The target was an archaeal ArnR1-like winged helix-turn-helix domain-containing protein.

Target sequence: MRIISDILSVILDEGETNKTTLLHRANLDSRLLNKYLSRLCNAGLIEVENRKGKMSVRITDKGTRFIVLYKELRQMVNGKVEAVKDSTNKARKNI

Starting minibinder sequence: MSELQRVLDKILNYVARVIRSGGRGIKGAVILMQLFGLLVLGADDDEALEEIEQYIDDAINSGEFDPEALRILREMKRVLRERRRSQ

The predicted pose of the binder on its target:
């Protein structure tokens, strides 16, 4: 799930973007990124256009909903844990 | 629209309702989204697909999911089995 979140978040931040930007920001090799973009497109989370040999990647409305809802769920899980366990511990924000 | 895309729609609607309800079923919603991620990205070979199917079966048999989530899990299993058959 981390890999999908990272890819979708990069695309959402950049708006319409390309493979070079994704390779740099997602820290993935080219072959793995190609596979994941194809699969994310087939799932309806992103759109990929090849125009005149240039690849362009955009997130769909469903892809945006997916990452926004997932982040919301994760915050609710973390909020419950912090409320039950300890009100002073703030060290877990980075995961 | 493909079966995978229909599953995505059902997951998004289910999760939105869980969030609006104040978090009843949060754990189930997280598991559904994680299983969807595995279904989309996680498998190229039959052994990996079998492991994902076993995880879905364990979820179905756990008794921890409401009827709508169970329906979604069964649909994910169908998509996975179609992928295995074409391998």
């Amino acid at each position: 799930m981390r890999i999908i979140s990272d890819i979708l978040s990069v695309i959402l931040d950049e708006g319409e973007t390309n493979k070079t930007t994704l390779l740099h920001r997602a820290n993935l090799d080219s072959r793995l990124l190609n596979k994941y973009l194809s699969r994310l497109c087939n799932a309806g989370l992103i759109e990929v256009e090849n125009r005149k040999g240039k690849m362009s990647v955009r997130i769909t409305d469903k892809g945006t909903r997916f990452i926004v809802l997932y982040k919301e769920l994760r915050q609710m899980v973390n909020g419950k844990v912090e409320a039950v366990k300890d009100s002073t511990n703030k060290a877990r924000k980075n995961i | 629209m493909s079966e995978l895309q229909r599953v995505l729609d059902k997951i998004l609607n289910y999760v939105a309702r869980v969030i609006r309800s104040g978090g009843r079923g949060i754990k189930g919603a997280v598991i559904l989204m994680q299983l969807f991620g595995l279904l989309v990205l996680g498998a190229d070979d039959d052994e990996a697909l079998e492991e994902i199917e076993q995880y879905i079966d364990d979820a179905i048999n756990s008794g921890e999911f409401d009827p709508e989530a169970l329906r979604i899990l069964r649909e994910m299993k169908r998509v996975l089995r179609e992928r295995r058959r074409s391998q």

All structures and binding effects described here were computed, and none was measured.

The first candidate changed binder Ala29 to Phe and ranked worse than the starting design, which remained the template for further changes. Both side chains packed against target Leu73 from the binder's second helix. With the ring present, however, binder Val15 and Ile19 lost their contacts with that leucine, and Ile19 also left target Met76. The larger residue probably crowded its neighbors off a hydrophobic patch they already covered.

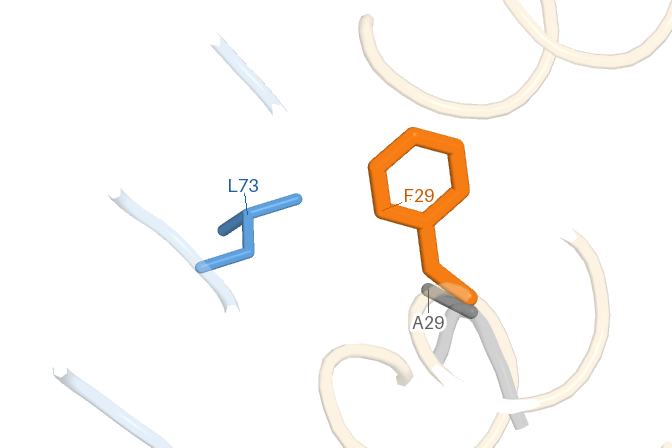
Binder Ala29 to Phe beside target Leu73, with the old side chain in gray, the new one in orange and the target in blue. Here and below, any dashes link polar atoms that lie close in one sampled model; the text goes by what most predictions agree on, which may be fewer bonds.

Changing Leu8 to Trp, in the binder's first helix, was predicted to destabilize the complex severely. Leucine had lain against target Leu45, Lys62 and Phe66, whereas tryptophan kept Leu45 and Phe66 but lost Lys62. The site appeared to suit a branched aliphatic side chain better than a broad, rigid indole.

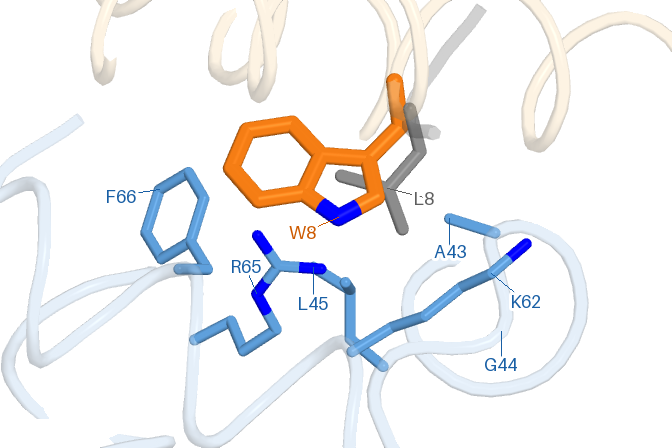
Binder Leu8 to Trp, with target residues including Leu45, Lys62 and Phe66.

A candidate combining binder Leu8 to Tyr with Ile19 to Asp came out far behind in the prediction. It could not be placed reliably on the target, so its contacts were unknown. Tyrosine may have fitted poorly at position 8, as tryptophan seemed to, while aspartate put a negative charge where isoleucine had met target Leu69, Glu72, Leu73 and Met76. The two effects could not be separated.

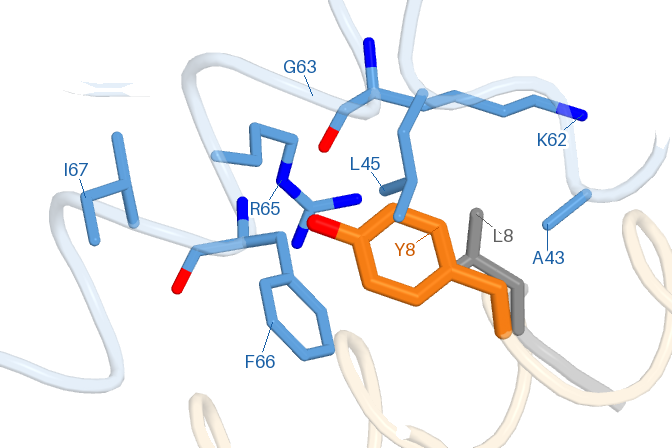
Binder Leu8 to Tyr, superimposed on the template's pose near target Leu45, Lys62 and Phe66.

Val40 to Leu, in the binder's second helix, left the ranking about the same. Valine had contacted target Arg39, Leu40 and Ala43. The longer side chain exchanged target Leu40 for Ile4, and a backbone hydrogen bond formed with Arg39. The extra carbon seemed to redistribute the packing without improving it, and the template kept valine.

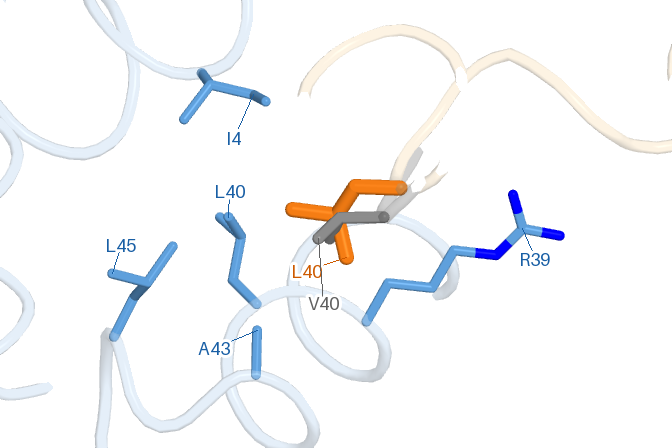
Binder Val40 to Leu among target Ile4, Arg39, Leu40, Ala43 and Leu45.

When binder Gly37 to Tyr accompanied Val40 to Leu, the candidate ranked worse. Glycine had only grazed target Ile4, while tyrosine packed against both Met1 and Ile4. Binder Leu40 now engaged only target Arg39. Since the leucine alone had been neutral, the tyrosine was the likelier cause, perhaps because it competed for the same space one helical turn away.

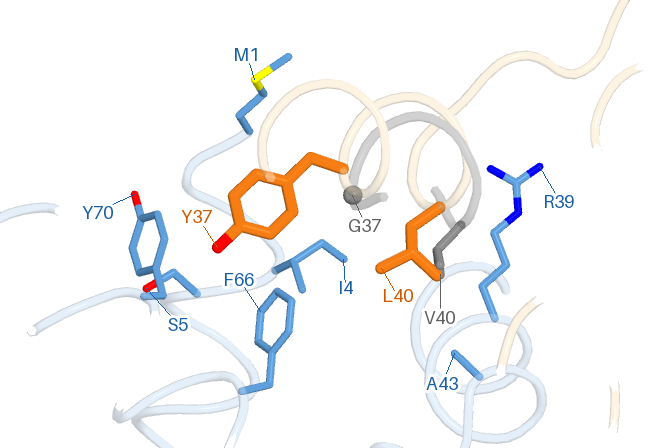
Binder Gly37 to Tyr and Val40 to Leu, with target residues including Met1, Ile4, Arg39 and Ala43.

The change of binder Ile26 to Leu came out level with the template. This second-helix residue stayed against target Met76 and traded Lys80 for Val77, while binder Val30 gained target Arg74. The two isomers apparently covered this hydrophobic surface about equally well.

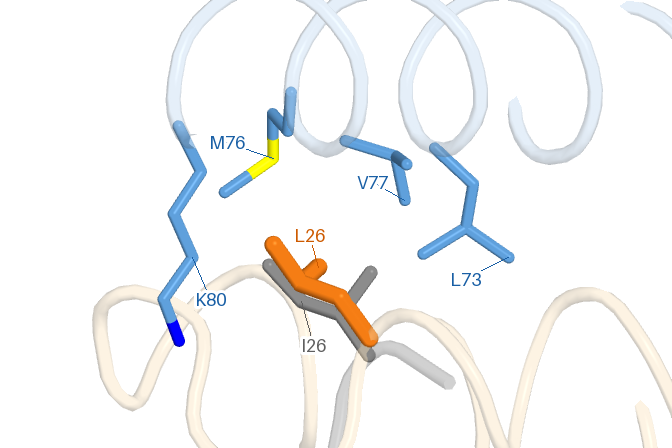
Binder Ile26 to Leu near target Leu73, Met76, Val77 and Lys80.

Together, Ala16 to Asn and Ile19 to Met in the binder's first helix made no appreciable difference to the prediction. Alanine had brushed target Arg65 and Leu69, and asparagine found no lasting partner. Methionine retained target Leu73 and Met76 but gave up Leu69 and Glu72. Gains elsewhere, including a hydrogen bond from binder Ser2 to the backbone of target Asn42, may have offset those losses.

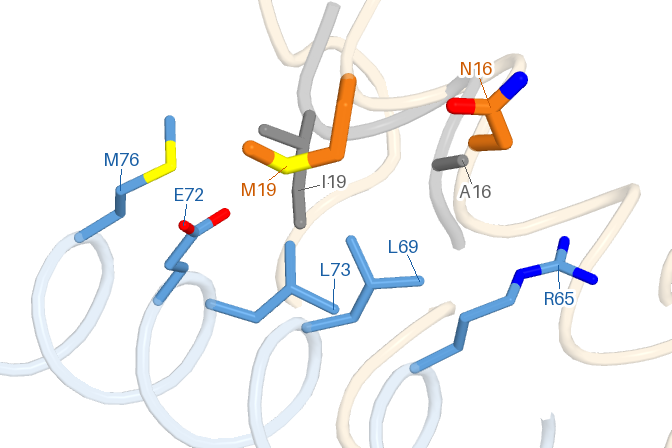
Binder Ala16 to Asn and Ile19 to Met, with target Arg65, Leu69, Glu72, Leu73 and Met76.

Binder Ile19 to Asn also ranked alongside the template. Asparagine lost target Met76 but still lay against Leu69 and Leu73, and its amide formed a hydrogen bond with Glu72. A polar interaction could plausibly replace some hydrophobic packing here, where a nonpolar patch bordered a charged residue.

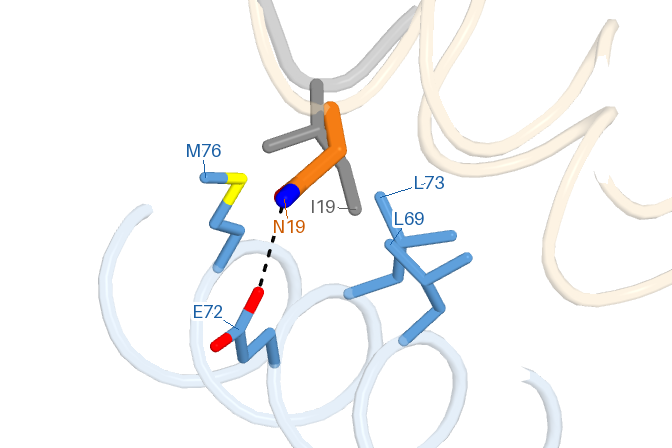
Binder Ile19 to Asn facing target Leu69, Glu72, Leu73 and Met76.

Pairing binder Val15 to Ala with Asp44 to His left predicted stability essentially unchanged. In the first helix, alanine reached target Leu69 but no longer Leu73. In the loop after the second helix, histidine made only glancing contact with target Lys35 and Arg39, which had formed salt bridges with aspartate. Either these interactions contributed little, or new packing of binder Val30 on target Arg74 and binder Gln34 on target Tyr70 compensated.

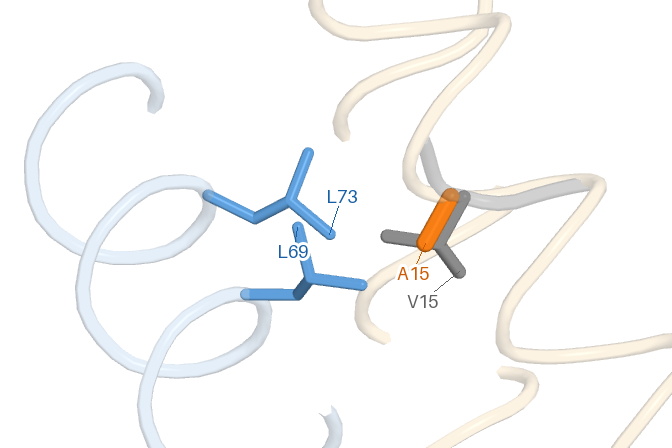
Binder Val15 to Ala beside target Leu69 and Leu73.

With binder Ser2 to Thr and Ile26 to Thr, the candidate came out neither ahead nor behind. Position 2, in the amino-terminal loop, barely reached target Asn42 in either form. Thr26 packed against target Leu73 and Val77 in place of Met76 and Lys80, suggesting that a smaller branched residue still offered enough nonpolar surface.

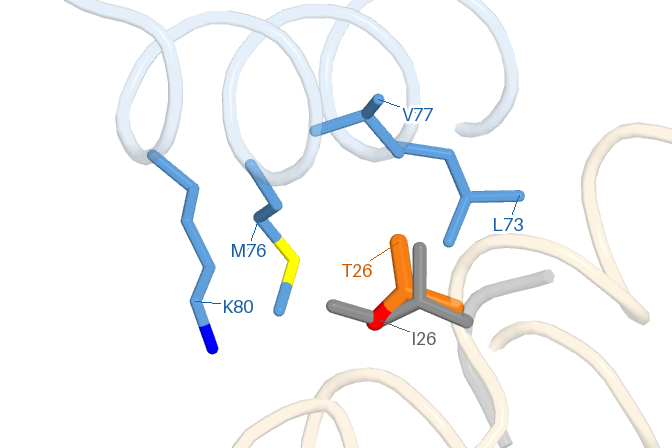
Binder Ile26 to Thr with target Leu73, Met76, Val77 and Lys80.

Gln34 to Glu, in the binder's second helix, was neutral in the prediction. Glutamate preserved the contact with target Met1, packed against and hydrogen-bonded to Tyr70, and formed a salt bridge with Arg74. The cost of removing water from a carboxylate may have cancelled these gains. The starting design was still the template.

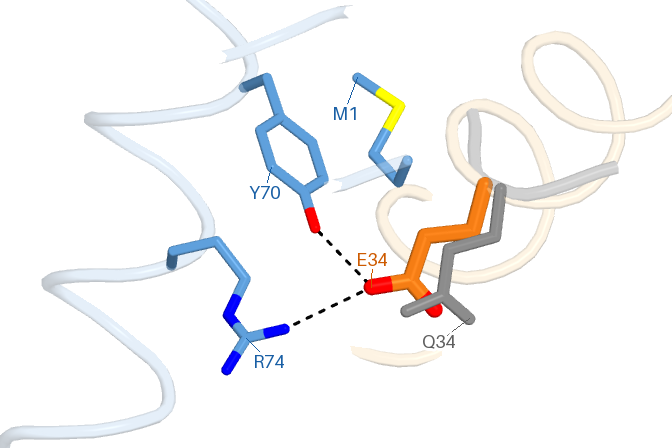
Binder Gln34 to Glu near target Met1, Tyr70 and Arg74.

Changing binder Met1 to Gln was predicted to stabilize the complex, and this candidate became the template. Both terminal residues merely skimmed target Lys62, so the local contacts did not explain the gain. Packing shifted elsewhere: binder Ala16 replaced Val15 against target Leu69, and binder Ile26 gained target Leu73 and Val77. Binder Leu12 and Ile19 lost target Lys62 and Leu73, respectively.

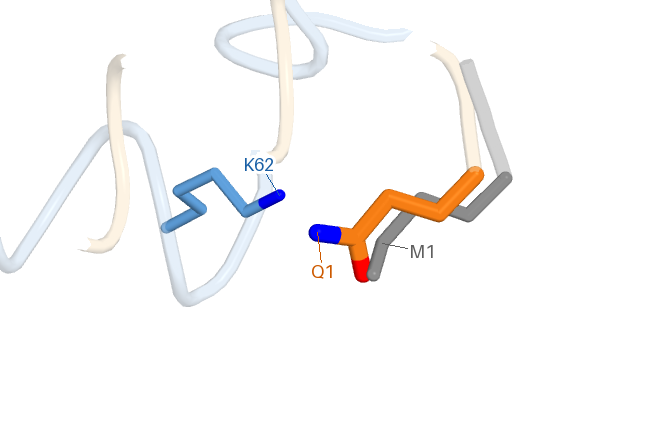
Binder Met1 to Gln beside target Lys62.

On the Gln1 template, binder Asp44 to Ser ranked about the same. Serine gave up the salt bridges to target Lys35 and Arg39 and made no persistent contact, while binder Val40 picked up target Ile4. Like the earlier histidine result, this suggested that the loop's charge pairs were dispensable, as salt bridges exposed to water often are.

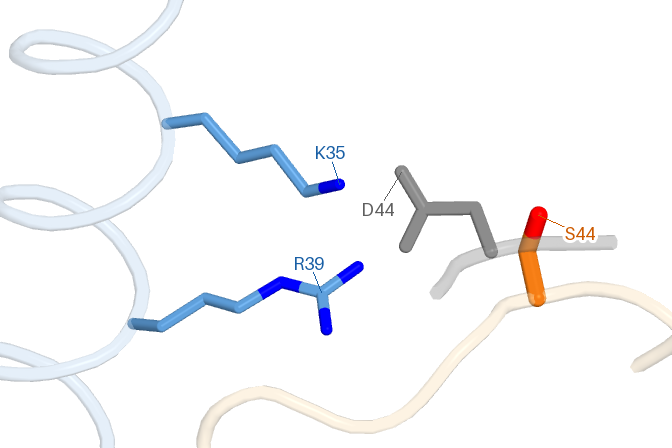
Binder Asp44 to Ser with target Lys35 and Arg39.

The prediction was similarly indifferent to binder Leu39 to Ile. Neither residue made sustained contact with the target from this second-helix position. Other binder residues gained packing on target Leu73 and Leu45, while binder Leu4, Gln5 and Leu8 lost some, and these indirect shifts apparently balanced.

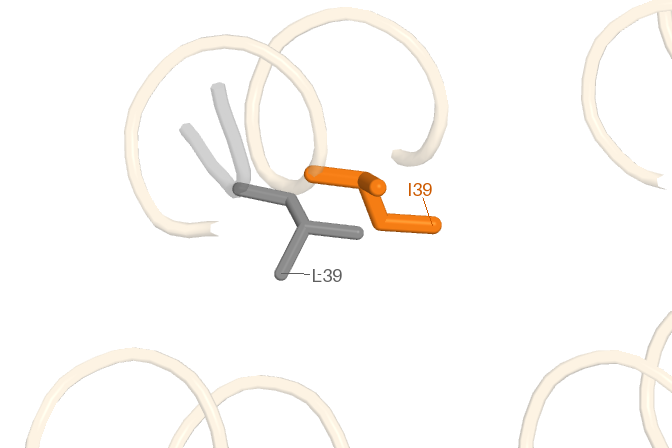
Binder Leu39 to Ile, with no target residue near enough to be shown.

Leu41 to Glu, in the binder's second helix, came out ahead in the prediction and was carried forward with Gln1. Leucine had rested against target Ile3, Ile4 and Tyr36. Glutamate kept the Tyr36 packing and formed hydrogen bonds with that tyrosine and the backbone of target Met1. A backbone hydrogen bond to target Arg39 passed from binder Val40 to Glu41, and binder Asp44 lost its salt bridge to target Lys35. The gain probably arose because this seemingly hydrophobic site also offered hydrogen-bond donors that a leucine side chain could not use.

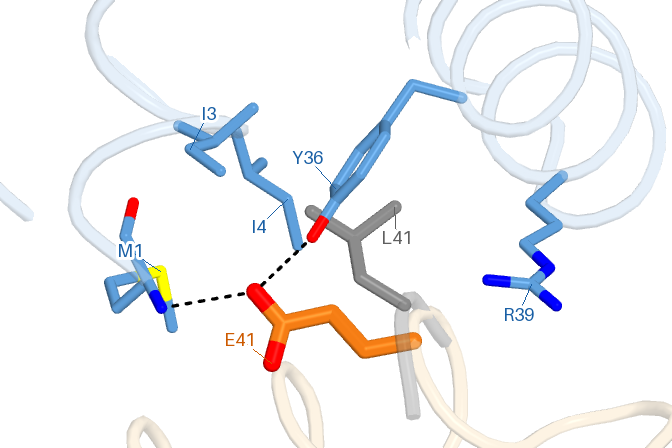
Binder Leu41 to Glu among target Met1, Ile3, Ile4, Tyr36 and Arg39.

Binder Ile19 to Leu tied, roughly, with the new template. Leucine kept isoleucine's contacts with target Glu72 and Met76 and added Leu73. Taken with the methionine and asparagine results, this pointed to a position tolerant of varied uncharged side chains, and isoleucine stayed.

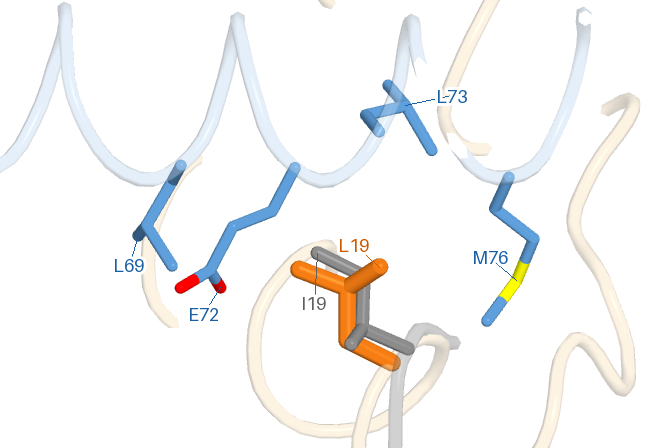
Binder Ile19 to Leu facing target Leu69, Glu72, Leu73 and Met76.

A candidate carrying binder Val30 to Leu and Leu38 to Ala ranked better, and both second-helix changes entered the template. Valine had reached only target Leu73, whereas leucine spanned Tyr70, Leu73 and Val77. Binder Leu12, Val15 and Ile19 also recovered contacts lost earlier, although Ala16 and Ile26 gave up some packing. Position 38 had no stable target partner before or after. Broader hydrophobic coverage by Leu30 was a plausible explanation, but neither change was tested alone.

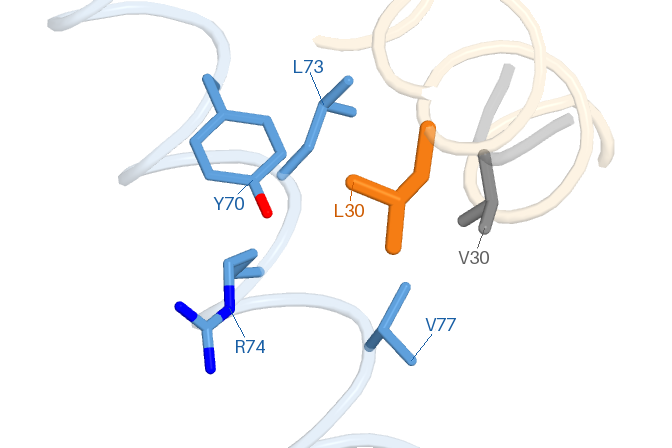
Binder Val30 to Leu with target Tyr70, Leu73, Arg74 and Val77.

Changing Leu12 to Glu in the binder's first helix had little effect on the ranking, and leucine was retained. Glutamate still packed against target Arg65 and Phe66, exchanged Lys62 for Leu69, and hydrogen-bonded to the backbone of Phe66. Its methylene groups may have stood in for part of leucine's surface, with the nearby basic residues making the charge tolerable.

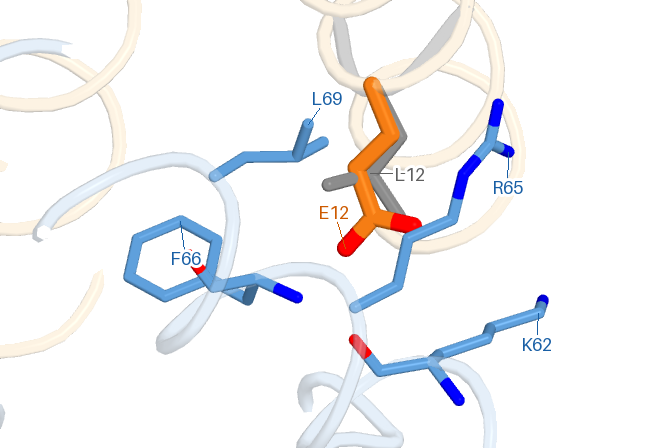
Binder Leu12 to Glu among target Lys62, Arg65, Phe66 and Leu69.

Binder Val15 to Pro was predicted to destabilize the complex greatly. Valine had touched target Leu69 and Leu73, but proline held no consistent contact, and the binder adopted a different pose. Because alanine had been tolerated here in a paired change, lost packing alone seemed an insufficient cause. Proline lacks the amide hydrogen needed for helical hydrogen bonding and probably distorted the first helix.

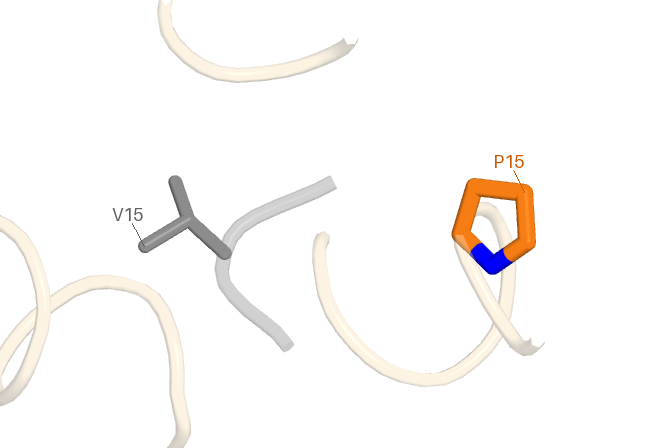
Binder Val15 to Pro, with the earlier binder superimposed on the new pose and no target residue close enough to be shown.

The best design combined Met1 to Gln, Val30 to Leu, Leu38 to Ala and Leu41 to Glu. It ranked far better than the starting design, and its interface was predicted with confidence.

Final minibinder sequence: QSELQRVLDKILNYVARVIRSGGRGIKGALILMQLFGALVEGADDDEALEEIEQYIDDAINSGEFDPEALRILREMKRVLRERRRSQ

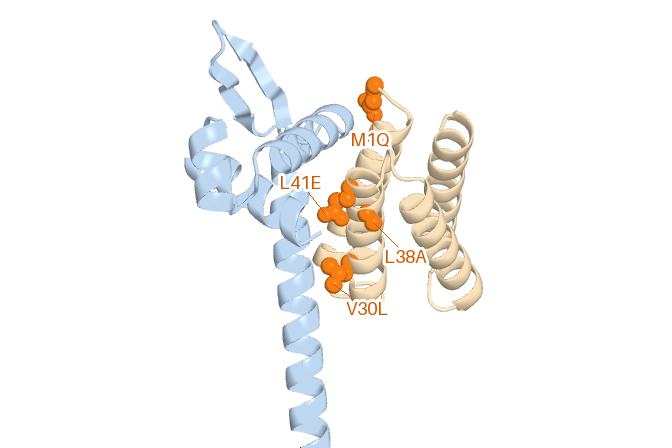
The whole final complex, with the target in pale blue, the binder in pale orange and the side chains that differ from the start as orange spheres.

Overall, the predictions favored two binder helices laying nonpolar side chains along target Leu45, Phe66, Leu69, Tyr70, Leu73, Met76 and Val77. Binder Leu8, Leu12, Val15 and Ile19 supplied that surface from the first helix, and Ile26, Ala29, Leu30, Met33 and Phe36 from the second. The preferred residues were leucine at position 8, small ones at 29 and 37, and leucine at 30 when accompanied by alanine at 38. Positions 12, 19 and 26 accepted certain polar replacements, and valine or leucine served at 40.

Among polar groups, the predictions favored binder Glu41, within hydrogen-bonding reach of target Tyr36 and the Met1 backbone, and binder Gln1, for unclear reasons. Binder Gln5, Asp9 and Asn13 made polar contacts with target Asn42, Lys62 and Arg65, respectively, but were never varied. Adding a salt bridge at binder position 34 or removing those at 44 mattered little. The candidates that fell behind carried aromatic rings at 8, 29 or 37, or proline within the first helix, and aspartate at 19 remained suspect without having been tested alone.